# Antibody substitutions against a Tissierellia anti-sigma factor antagonist

The target is an anti-sigma factor antagonist from Tissierellia.

Target sequence: MDVIKKDGIFYLSGEFDIFHAGNVESKIMEDYDKKSDLILDFSGVTFMDSTGLGILISMLKELEEDGNTILVKNATKRIKKVFEITELDKVFGIND

Starting antibody Fv, numbered sequentially along each chain: VH: QVQLVQSGGGLVKPGGSLRLSCAASGFTFDYFRMSWIRQAPGKGLEWVSDISWYRGSTEYADFVKGRLTISRDNVKNSMYLHMNSLRVEDTAVYYCARFGGFLDVWGQGTLVTVSA VL: EIVMTQSPGTLSLSPGETATLSCRASQMIDDDFVAWYQQRRGQAPRLLIYGASYRATDTPDRFRGSGSGTDFILTISRLEPEDFAVYYCQYRDKHLATFGQGTKLEIK

In silico complex, binder last:
């Protein structure tokens, strides 16, 4: 799972699961400026499981303490379905 | 460690009531949809009910209507199944499970026996 | 209403063989909402395959899910002793959850 920051956006690529999500949260939170919403680009995310969802939710809980949220952009149709069936599309801006 | 620990089963007579409990740990319970699934002795899995984290909306299998009620307490990281008007055919092991797009974490199961 | 029908009811094989388990939906369904669960004797079920073909966490690569539309297959290559269990397919969308009746994979 690779994370690249560009122009205030974190681009994720690969499989977002228990085997590949190891340091994803720490990589993002180290470089996140904490003054605005966290924007994650999912165009390179090929797979996500409940470990990936749990990491997103953990970061969301932390960001909400400062009045910020997480916006997930450019998820594939398959990944969007995971957000929709879990109703997490209501929080992560999946359809914006 | 992600875990669901169940409690509250037992023996009850037909028409009786029970409350099953499912306590979550190791994950942020507040943002997960949760499920109850049952399995009668020697039978397959049967979905019972879901509860959403979003506005607490609920879904029930058709056989449940009016008798079983799902609820959650996000302060206690717990989900409940309130069982009323129990019938002999409700005898089963009841599982709670986390729904993260699929049922990826399961509790250990709680036996409910409805017998005259 | 969507019904998931599994076949065979029981499959008797030896370790090292390949098992093929079928699951058929009563109508066309989205394969992204199809999952397979394993239940060993005396244990809670565990997620094995989701989205018809993706292996869940800790699922060995000898387990392979396939299919779309109405017909879904679980293939288990090089059967190990721990693979002799009951297998359930499931269709699950936002409002409905339906399990198949199960296939018991037993040692010959």
């Amino acid at each position: 799972m690779d994370v690249i920051k560009k122009d205030g956006i974190f681009y994720l690529s690969g499989e977002f699961d228990i085997f590949h999500a190891g340091n994803v949260e720490s990589k993002i939170m180290e470089d996140y400026d904490k003054k605005s919403d966290l924007i994650l680009d999912f165009s390179g995310v090929t797979f996500m499981d409940s470990t990936g969802l749990g990491i997103l939710i953990s970061m969301l809980k932390e960001l909400e303490e400062d009045g910020n949220t997480i916006l997930v952009k450019n998820a594939t149709k398959r990944i969007k379905k995971v957000f929709e069936i879990t109703e997490l599309d209501k929080v992560f801006g999946i359809n914006d | 460690q992600v875990q669901l620990v169940q409690s509250g089963g037992g023996l009850v007579k037909p028409g009786g009531s029970l409350r099953l409990s499912c306590a979550a740990s190791g994950f942020t319970f507040d943002y997960f949809r949760m499920s109850w699934i049952r399995q009668a002795p020697g039978k397959g899995l049967e979905w019972v009910s879901d509860i959403s984290w979003y506005r607490g909306s609920t879904e029930y299998a058709d056989f449940v209507k009016g008798r079983l009620t799902i609820s959650r307490d996000n302060v206690k990281n717990s989900m409940y199944l309130h069982m009323n008007s129990l019938r002999v055919e409700d005898t089963a092991v009841y599982y709670c499970a986390r729904f993260g797009g699929f049922l990826d974490v399961w509790g250990q199961g709680t036996l409910v026996t409805v017998s005259a | 209403e969507i019904v998931m029908t599994q076949s065979p009811g029981t499959l008797s094989l030896s370790p090292g063989e390949t098992a093929t388990l079928s699951c058929r939906a009563s109508q066309m369904i989205d394969d992204d909402f199809v999952a397979w669960y394993q239940q060993r004797r005396g244990q809670a079920p565990r997620l094995l395959i989701y989205g018809a073909s993706y292996r869940a966490t800790d699922t060995p690569d000898r387990f392979r899910g396939s299919g779309s539309g109405t017909d879904f297959i679980l293939t288990i290559s090089r059967l190990e002793p721990e693979d002799f269990a009951v297998y359930y397919c499931q269709y699950r969308d936002k409002h409905l959850a339906t399990f198949g009746q199960g296939t018991k994979l037993e040692i010959k």

All structures and outcomes here come from computational prediction, not from an assay.

## Heavy T28→F

In CDR-H1, heavy T28 rests against the target's helical residues I57 and K61. What does an aromatic ring do here?

Result: Predicted affinity rises, and this mutant becomes the baseline. F28 keeps those contacts and adds target S58, although heavy R98 loses its hydrogen bond to target S50. The ring probably covers more of the helix than threonine can.

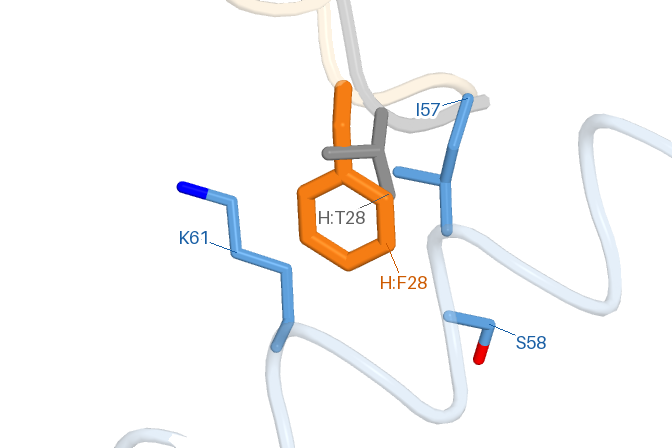
Heavy T28→F beside target I57, S58 and K61, with the old side chain gray, the new one orange and the target's residues blue. Each close-up shows one of several predicted models, with close polar atoms joined by dashes; the description keeps to bonds found in a majority of the models.

## Heavy S52→G / light D30→Y

Heavy S52 in CDR-H2 hydrogen-bonds to target E87, and light D30 in CDR-L1 forms a salt bridge with target K81. How do glycine and tyrosine compare?

Result: The pair comes out behind in the prediction and is dropped. Both new residues only graze their partners. Heavy S57 and the heavy W53 backbone pick up hydrogen bonds to E87, apparently without making up the loss. Either substitution could be responsible.

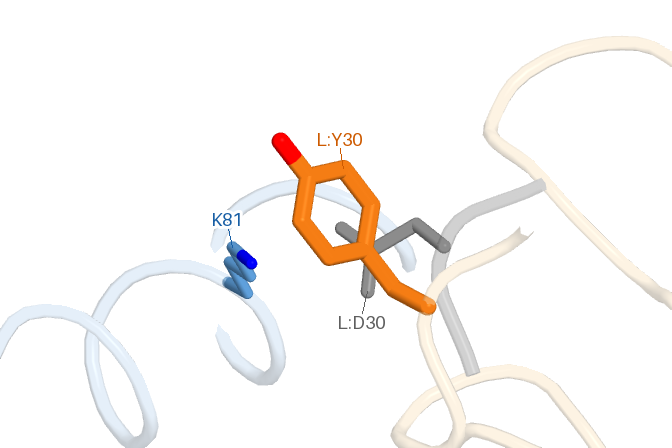
Light D30→Y with target K81.

## Heavy F32→Y / heavy G100→A

Heavy F32 lies against target I57, while heavy G100 in CDR-H3 skims target S50, L53 and T86. Do an added hydroxyl and methyl matter?

Result: Together they are predicted to be advantageous, and both join the baseline. The contacts stay the same, so they offer no explanation. Alanine may stiffen the loop, but neither substitution is tested alone.

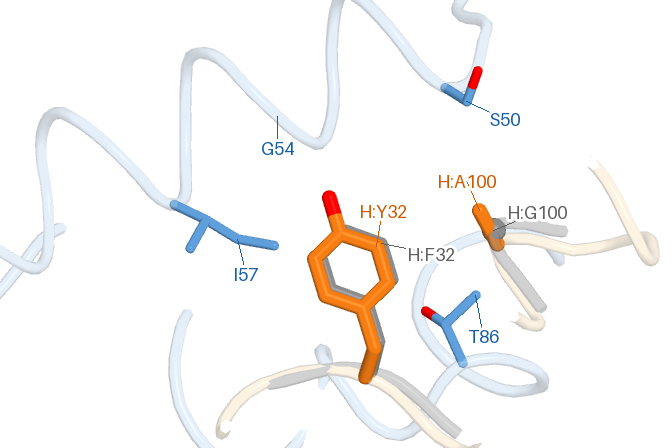
Heavy F32→Y and G100→A near target S50, G54, I57 and T86.

## Heavy R33→K

Heavy R33 in CDR-H1 forms a salt bridge with target E87. Can lysine stand in?

Result: Predicted affinity holds steady, and the baseline keeps arginine. K33 loses the bridge and only brushes target I85 and E87, suggesting that this charge pair contributes little by itself.

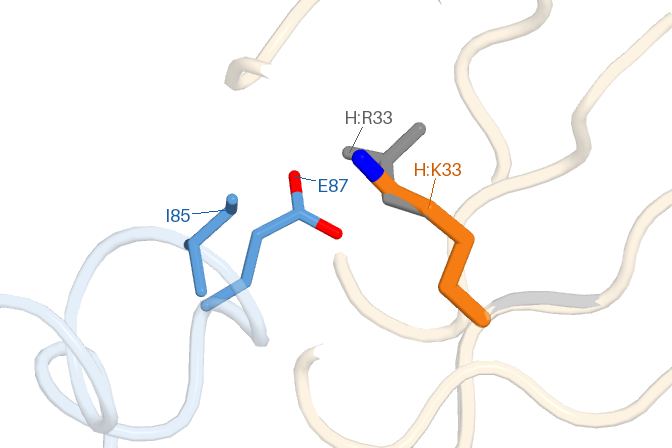
Heavy R33→K with target I85 and E87.

## Heavy W53→H

Heavy W53 in CDR-H2 hydrogen-bonds to the backbone of target T86 and nestles against E87, L88 and V91. What happens with a smaller ring?

Result: Predicted affinity falls, so tryptophan stays. H53 hydrogen-bonds to the target backbone at T86 and E87 but no longer reaches V91. Heavy Y31 and Y54 also lose contact with target L88 and E87, respectively. Hydrogen bonds seem a poor replacement for broad nonpolar coverage.

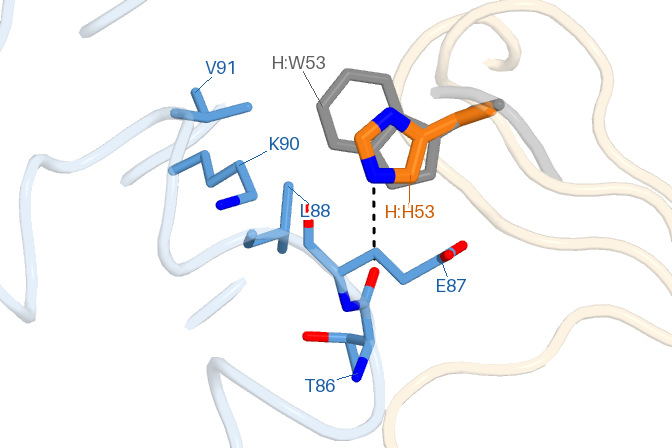
Heavy W53→H with target T86, E87, L88, K90 and V91.

## Heavy R33→K / light Y54→R

Light Y54 in CDR-L2 touches target F47 and hydrogen-bonds to target R78. What if it becomes arginine while heavy R33, the partner of target E87, becomes lysine?

Result: The pair is predicted to be tolerated, leaving the baseline as it is. R54 keeps F47 and forms a salt bridge with target E15, and light Y50 gains a hydrogen bond to target D49. However, R54 sits near the like-charged R78, and salt bridges vanish at heavy 33 and between light D32 and target K81. Gains and losses may cancel.

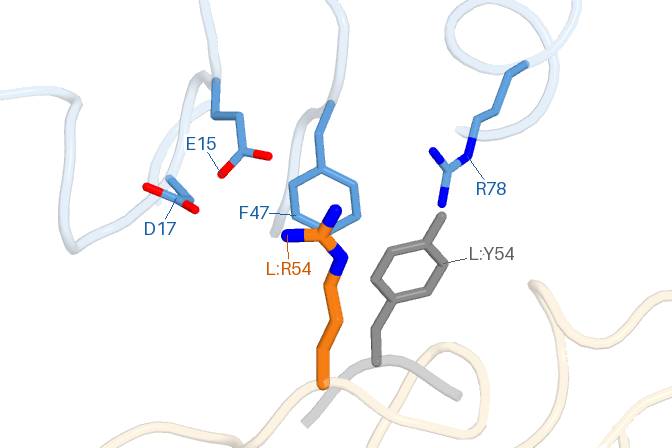
Light Y54→R with target E15, D17, F47 and R78.

## Heavy G101→I

Heavy G101 in CDR-H3 makes only glancing contact with target I85 and T86. What does a branched hydrophobic side chain change?

Result: The prediction hardly moves, and the substitution is set aside. I101 meets target D49, S50 and V82, but this partly polar surface may offer isoleucine little reward.

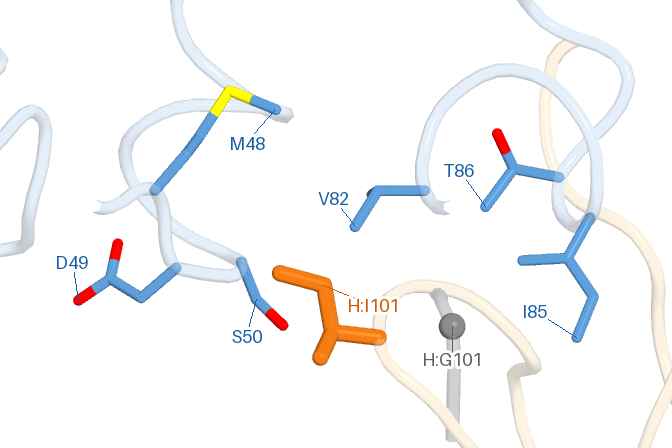
Heavy G101→I among target M48, D49, S50, V82, I85 and T86.

## Heavy G101→I / light Y54→R

The baseline still has heavy G101 near target I85 and T86, and light Y54 against target F47 and R78. How do isoleucine and arginine fare together?

Result: This mutant comes out ahead in the prediction and becomes the baseline. I101 now contacts target L53 alongside D49 and V82, a more hydrophobic setting. R54 bridges to both E15 and D17 on the target, and light Y50 hydrogen-bonds to target D49, though light D32 again loses target K81. Neither substitution helped in its earlier mutant, so they may depend on each other.

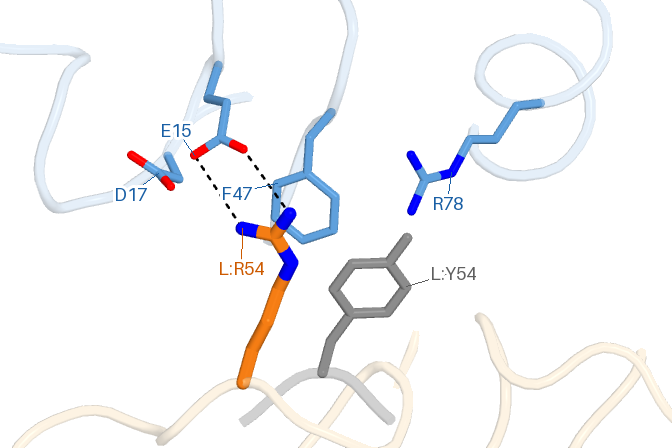
Light Y54→R, here paired with heavy G101→I, beside target E15, D17, F47 and R78.

## Light D32→Q

Light D32 in CDR-L1 forms a salt bridge with target R78. Does it need its charge?

Result: Predicted affinity is essentially unchanged, and D32 remains. Q32 hydrogen-bonds to the R78 backbone, while light D30 and D31 form salt bridges with R78. These acidic neighbors probably compensate.

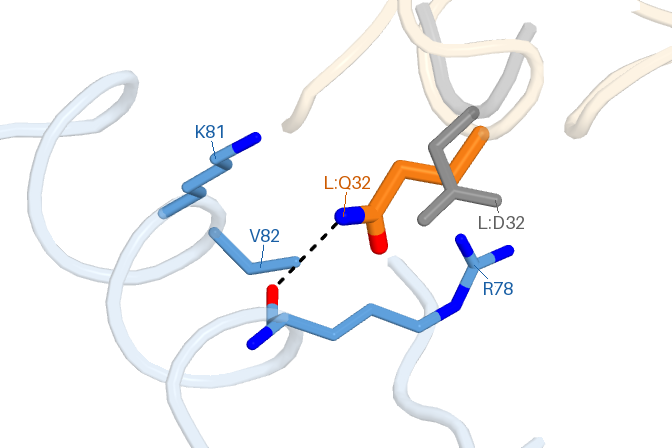
Light D32→Q with target R78, K81 and V82.

## Heavy D30→G / heavy Y54→N

Heavy D30 forms a salt bridge with target K61, and heavy Y54 leans on target E87 and K90. What follows from shrinking both?

Result: The combination is predicted to be damaging and is discarded. Neither new residue keeps a stable contact. Heavy S52 loses its hydrogen bond to E87, and heavy W53 switches its bond from the target's T86 backbone to that of E87. Y54 may help position CDR-H2, but the lost salt bridge could matter too.

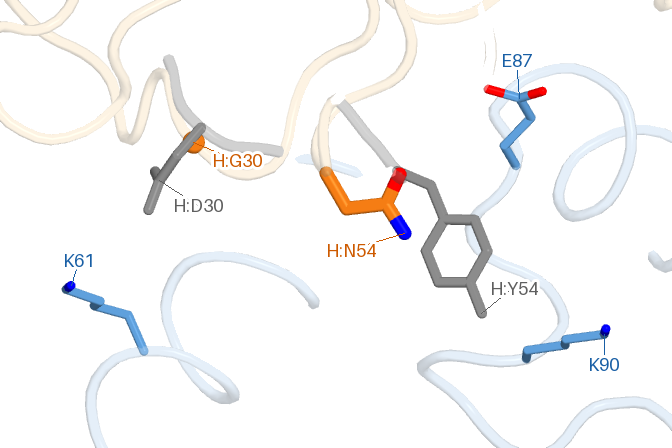
Heavy D30→G and Y54→N with target K61, E87 and K90.

## Light Y50→T

Light Y50, a framework residue, touches target F47 and hydrogen-bonds to target D49. Is threonine enough?

Result: The substitution is predicted to be tolerated but is not carried forward. T50 has no lasting target contact, so the tyrosine's interactions appear dispensable here.

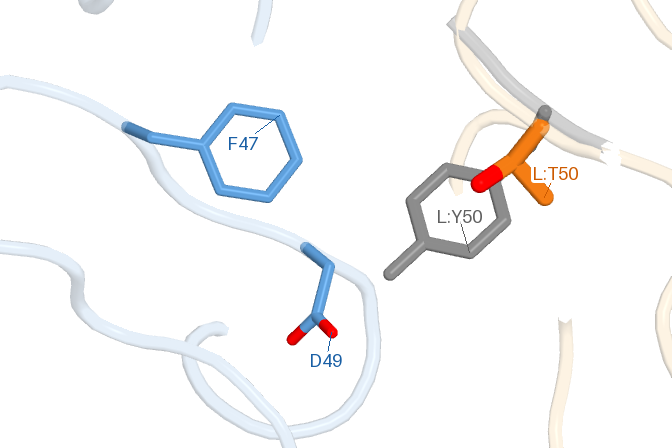
Light Y50→T with target F47 and D49.

## Heavy W53→K

Heavy W53 still covers target E87, L88 and V91 and bonds to the T86 backbone. Could lysine pair with the acidic E87?

Result: Predicted affinity falls sharply, and the baseline keeps W53. K53 forms no salt bridge, loses the hydrogen bond and scarcely reaches the patch. As with histidine, the likely problem is the missing large nonpolar surface.

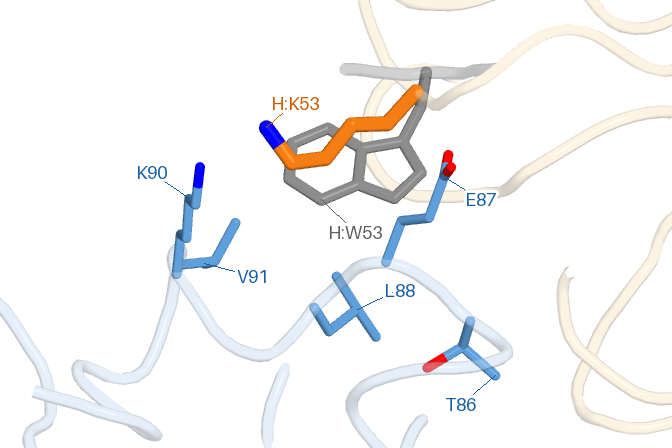
Heavy W53→K with target T86, E87, L88, K90 and V91.

## Heavy F28→I / light R54→H

Heavy F28 covers target I57, S58 and K61. Light R54 touches target F47 and bridges to E15 and D17. How do isoleucine and histidine perform?

Result: The mutant comes out behind in the prediction and is not kept. I28 retains the same partners. H54 hydrogen-bonds to target R78 but gives up the salt bridges, and light Y50 loses target D49. The missing charge is a plausible cause, although the smaller side chain at heavy 28 may contribute.

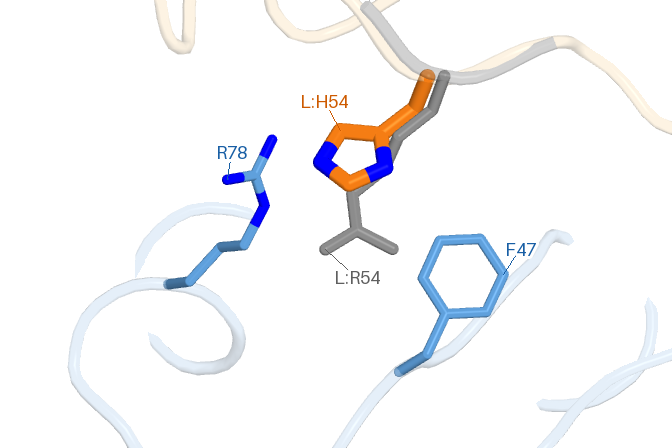
Light R54→H with target F47 and R78, the old binder overlaid on the new pose.

## Heavy R33→Y / heavy S52→N

Both heavy residues engage target E87, R33 through a salt bridge and S52 through a hydrogen bond. Can other polar side chains serve?

Result: Predicted affinity falls, and the baseline stands. Both new residues hydrogen-bond to E87, and Y33 also touches target T86, so the contacts do not readily explain the decline. Lysine lost the same bridge without penalty, which hints at a problem of shape.

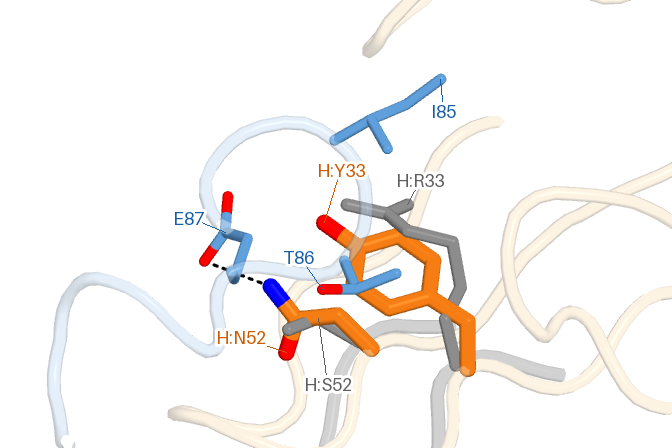
Heavy R33→Y and S52→N with target I85, T86 and E87.

## Heavy D30→E / light K94→N

Heavy D30 pairs with target K61, while light K94 in CDR-L3 only skirts target E84 and I85. What do a longer acid and a neutral amide do?

Result: Predicted affinity stays about level, and neither substitution is adopted. E30 preserves the salt bridge, and N94 remains peripheral.

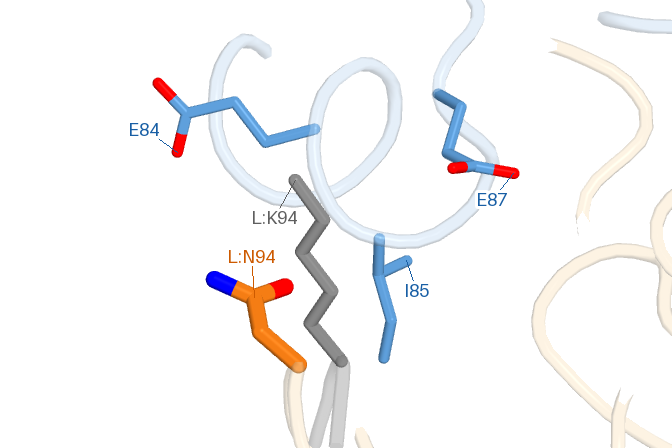
Light K94→N with target E84, I85 and E87.

## What the predictions favor

The best design carries heavy T28→F / heavy F32→Y / heavy G100→A / heavy G101→I / light Y54→R. It comes out far ahead of the start in the prediction, with a confidently modelled interface.

Best design: VH: QVQLVQSGGGLVKPGGSLRLSCAASGFFFDYYRMSWIRQAPGKGLEWVSDISWYRGSTEYADFVKGRLTISRDNVKNSMYLHMNSLRVEDTAVYYCARFAIFLDVWGQGTLVTVSA VL: EIVMTQSPGTLSLSPGETATLSCRASQMIDDDFVAWYQQRRGQAPRLLIYGASRRATDTPDRFRGSGSGTDFILTISRLEPEDFAVYYCQYRDKHLATFGQGTKLEIK

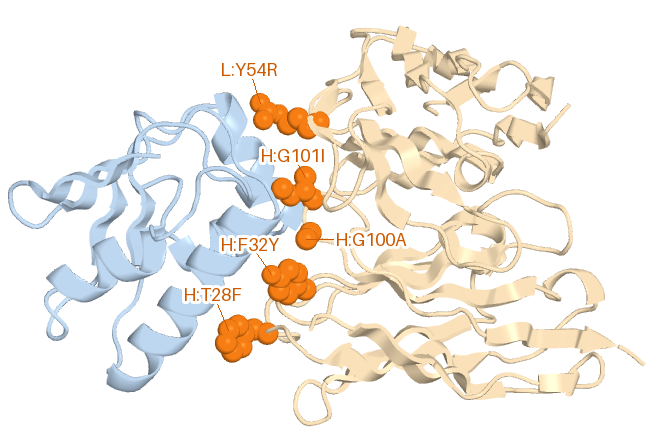
The final complex, with the target pale blue, the binder pale orange and side chains that differ from the start as orange spheres.

The clearest preference is for large aromatics on the heavy chain: tryptophan at 53 over target E87, L88 and V91, and phenylalanine at 28 along target I57, S58 and K61. The predictions also favor two pairs, each supported only as a unit. One is heavy Y32 with heavy A100. The other is hydrophobic heavy I101, against target L53 and V82, with positively charged light R54, facing target E15 and D17.

Heavy 33 and light 32 tolerate losing a salt bridge, and light 50 tolerates losing its ring. Paired substitutions suggest, less firmly, keeping a small hydroxyl at heavy 52, an aromatic at heavy 54, and acids at heavy 30 and light 30 opposite target K61 and K81. Above all, the predictions argue against trading heavy W53 for a smaller polar or charged side chain.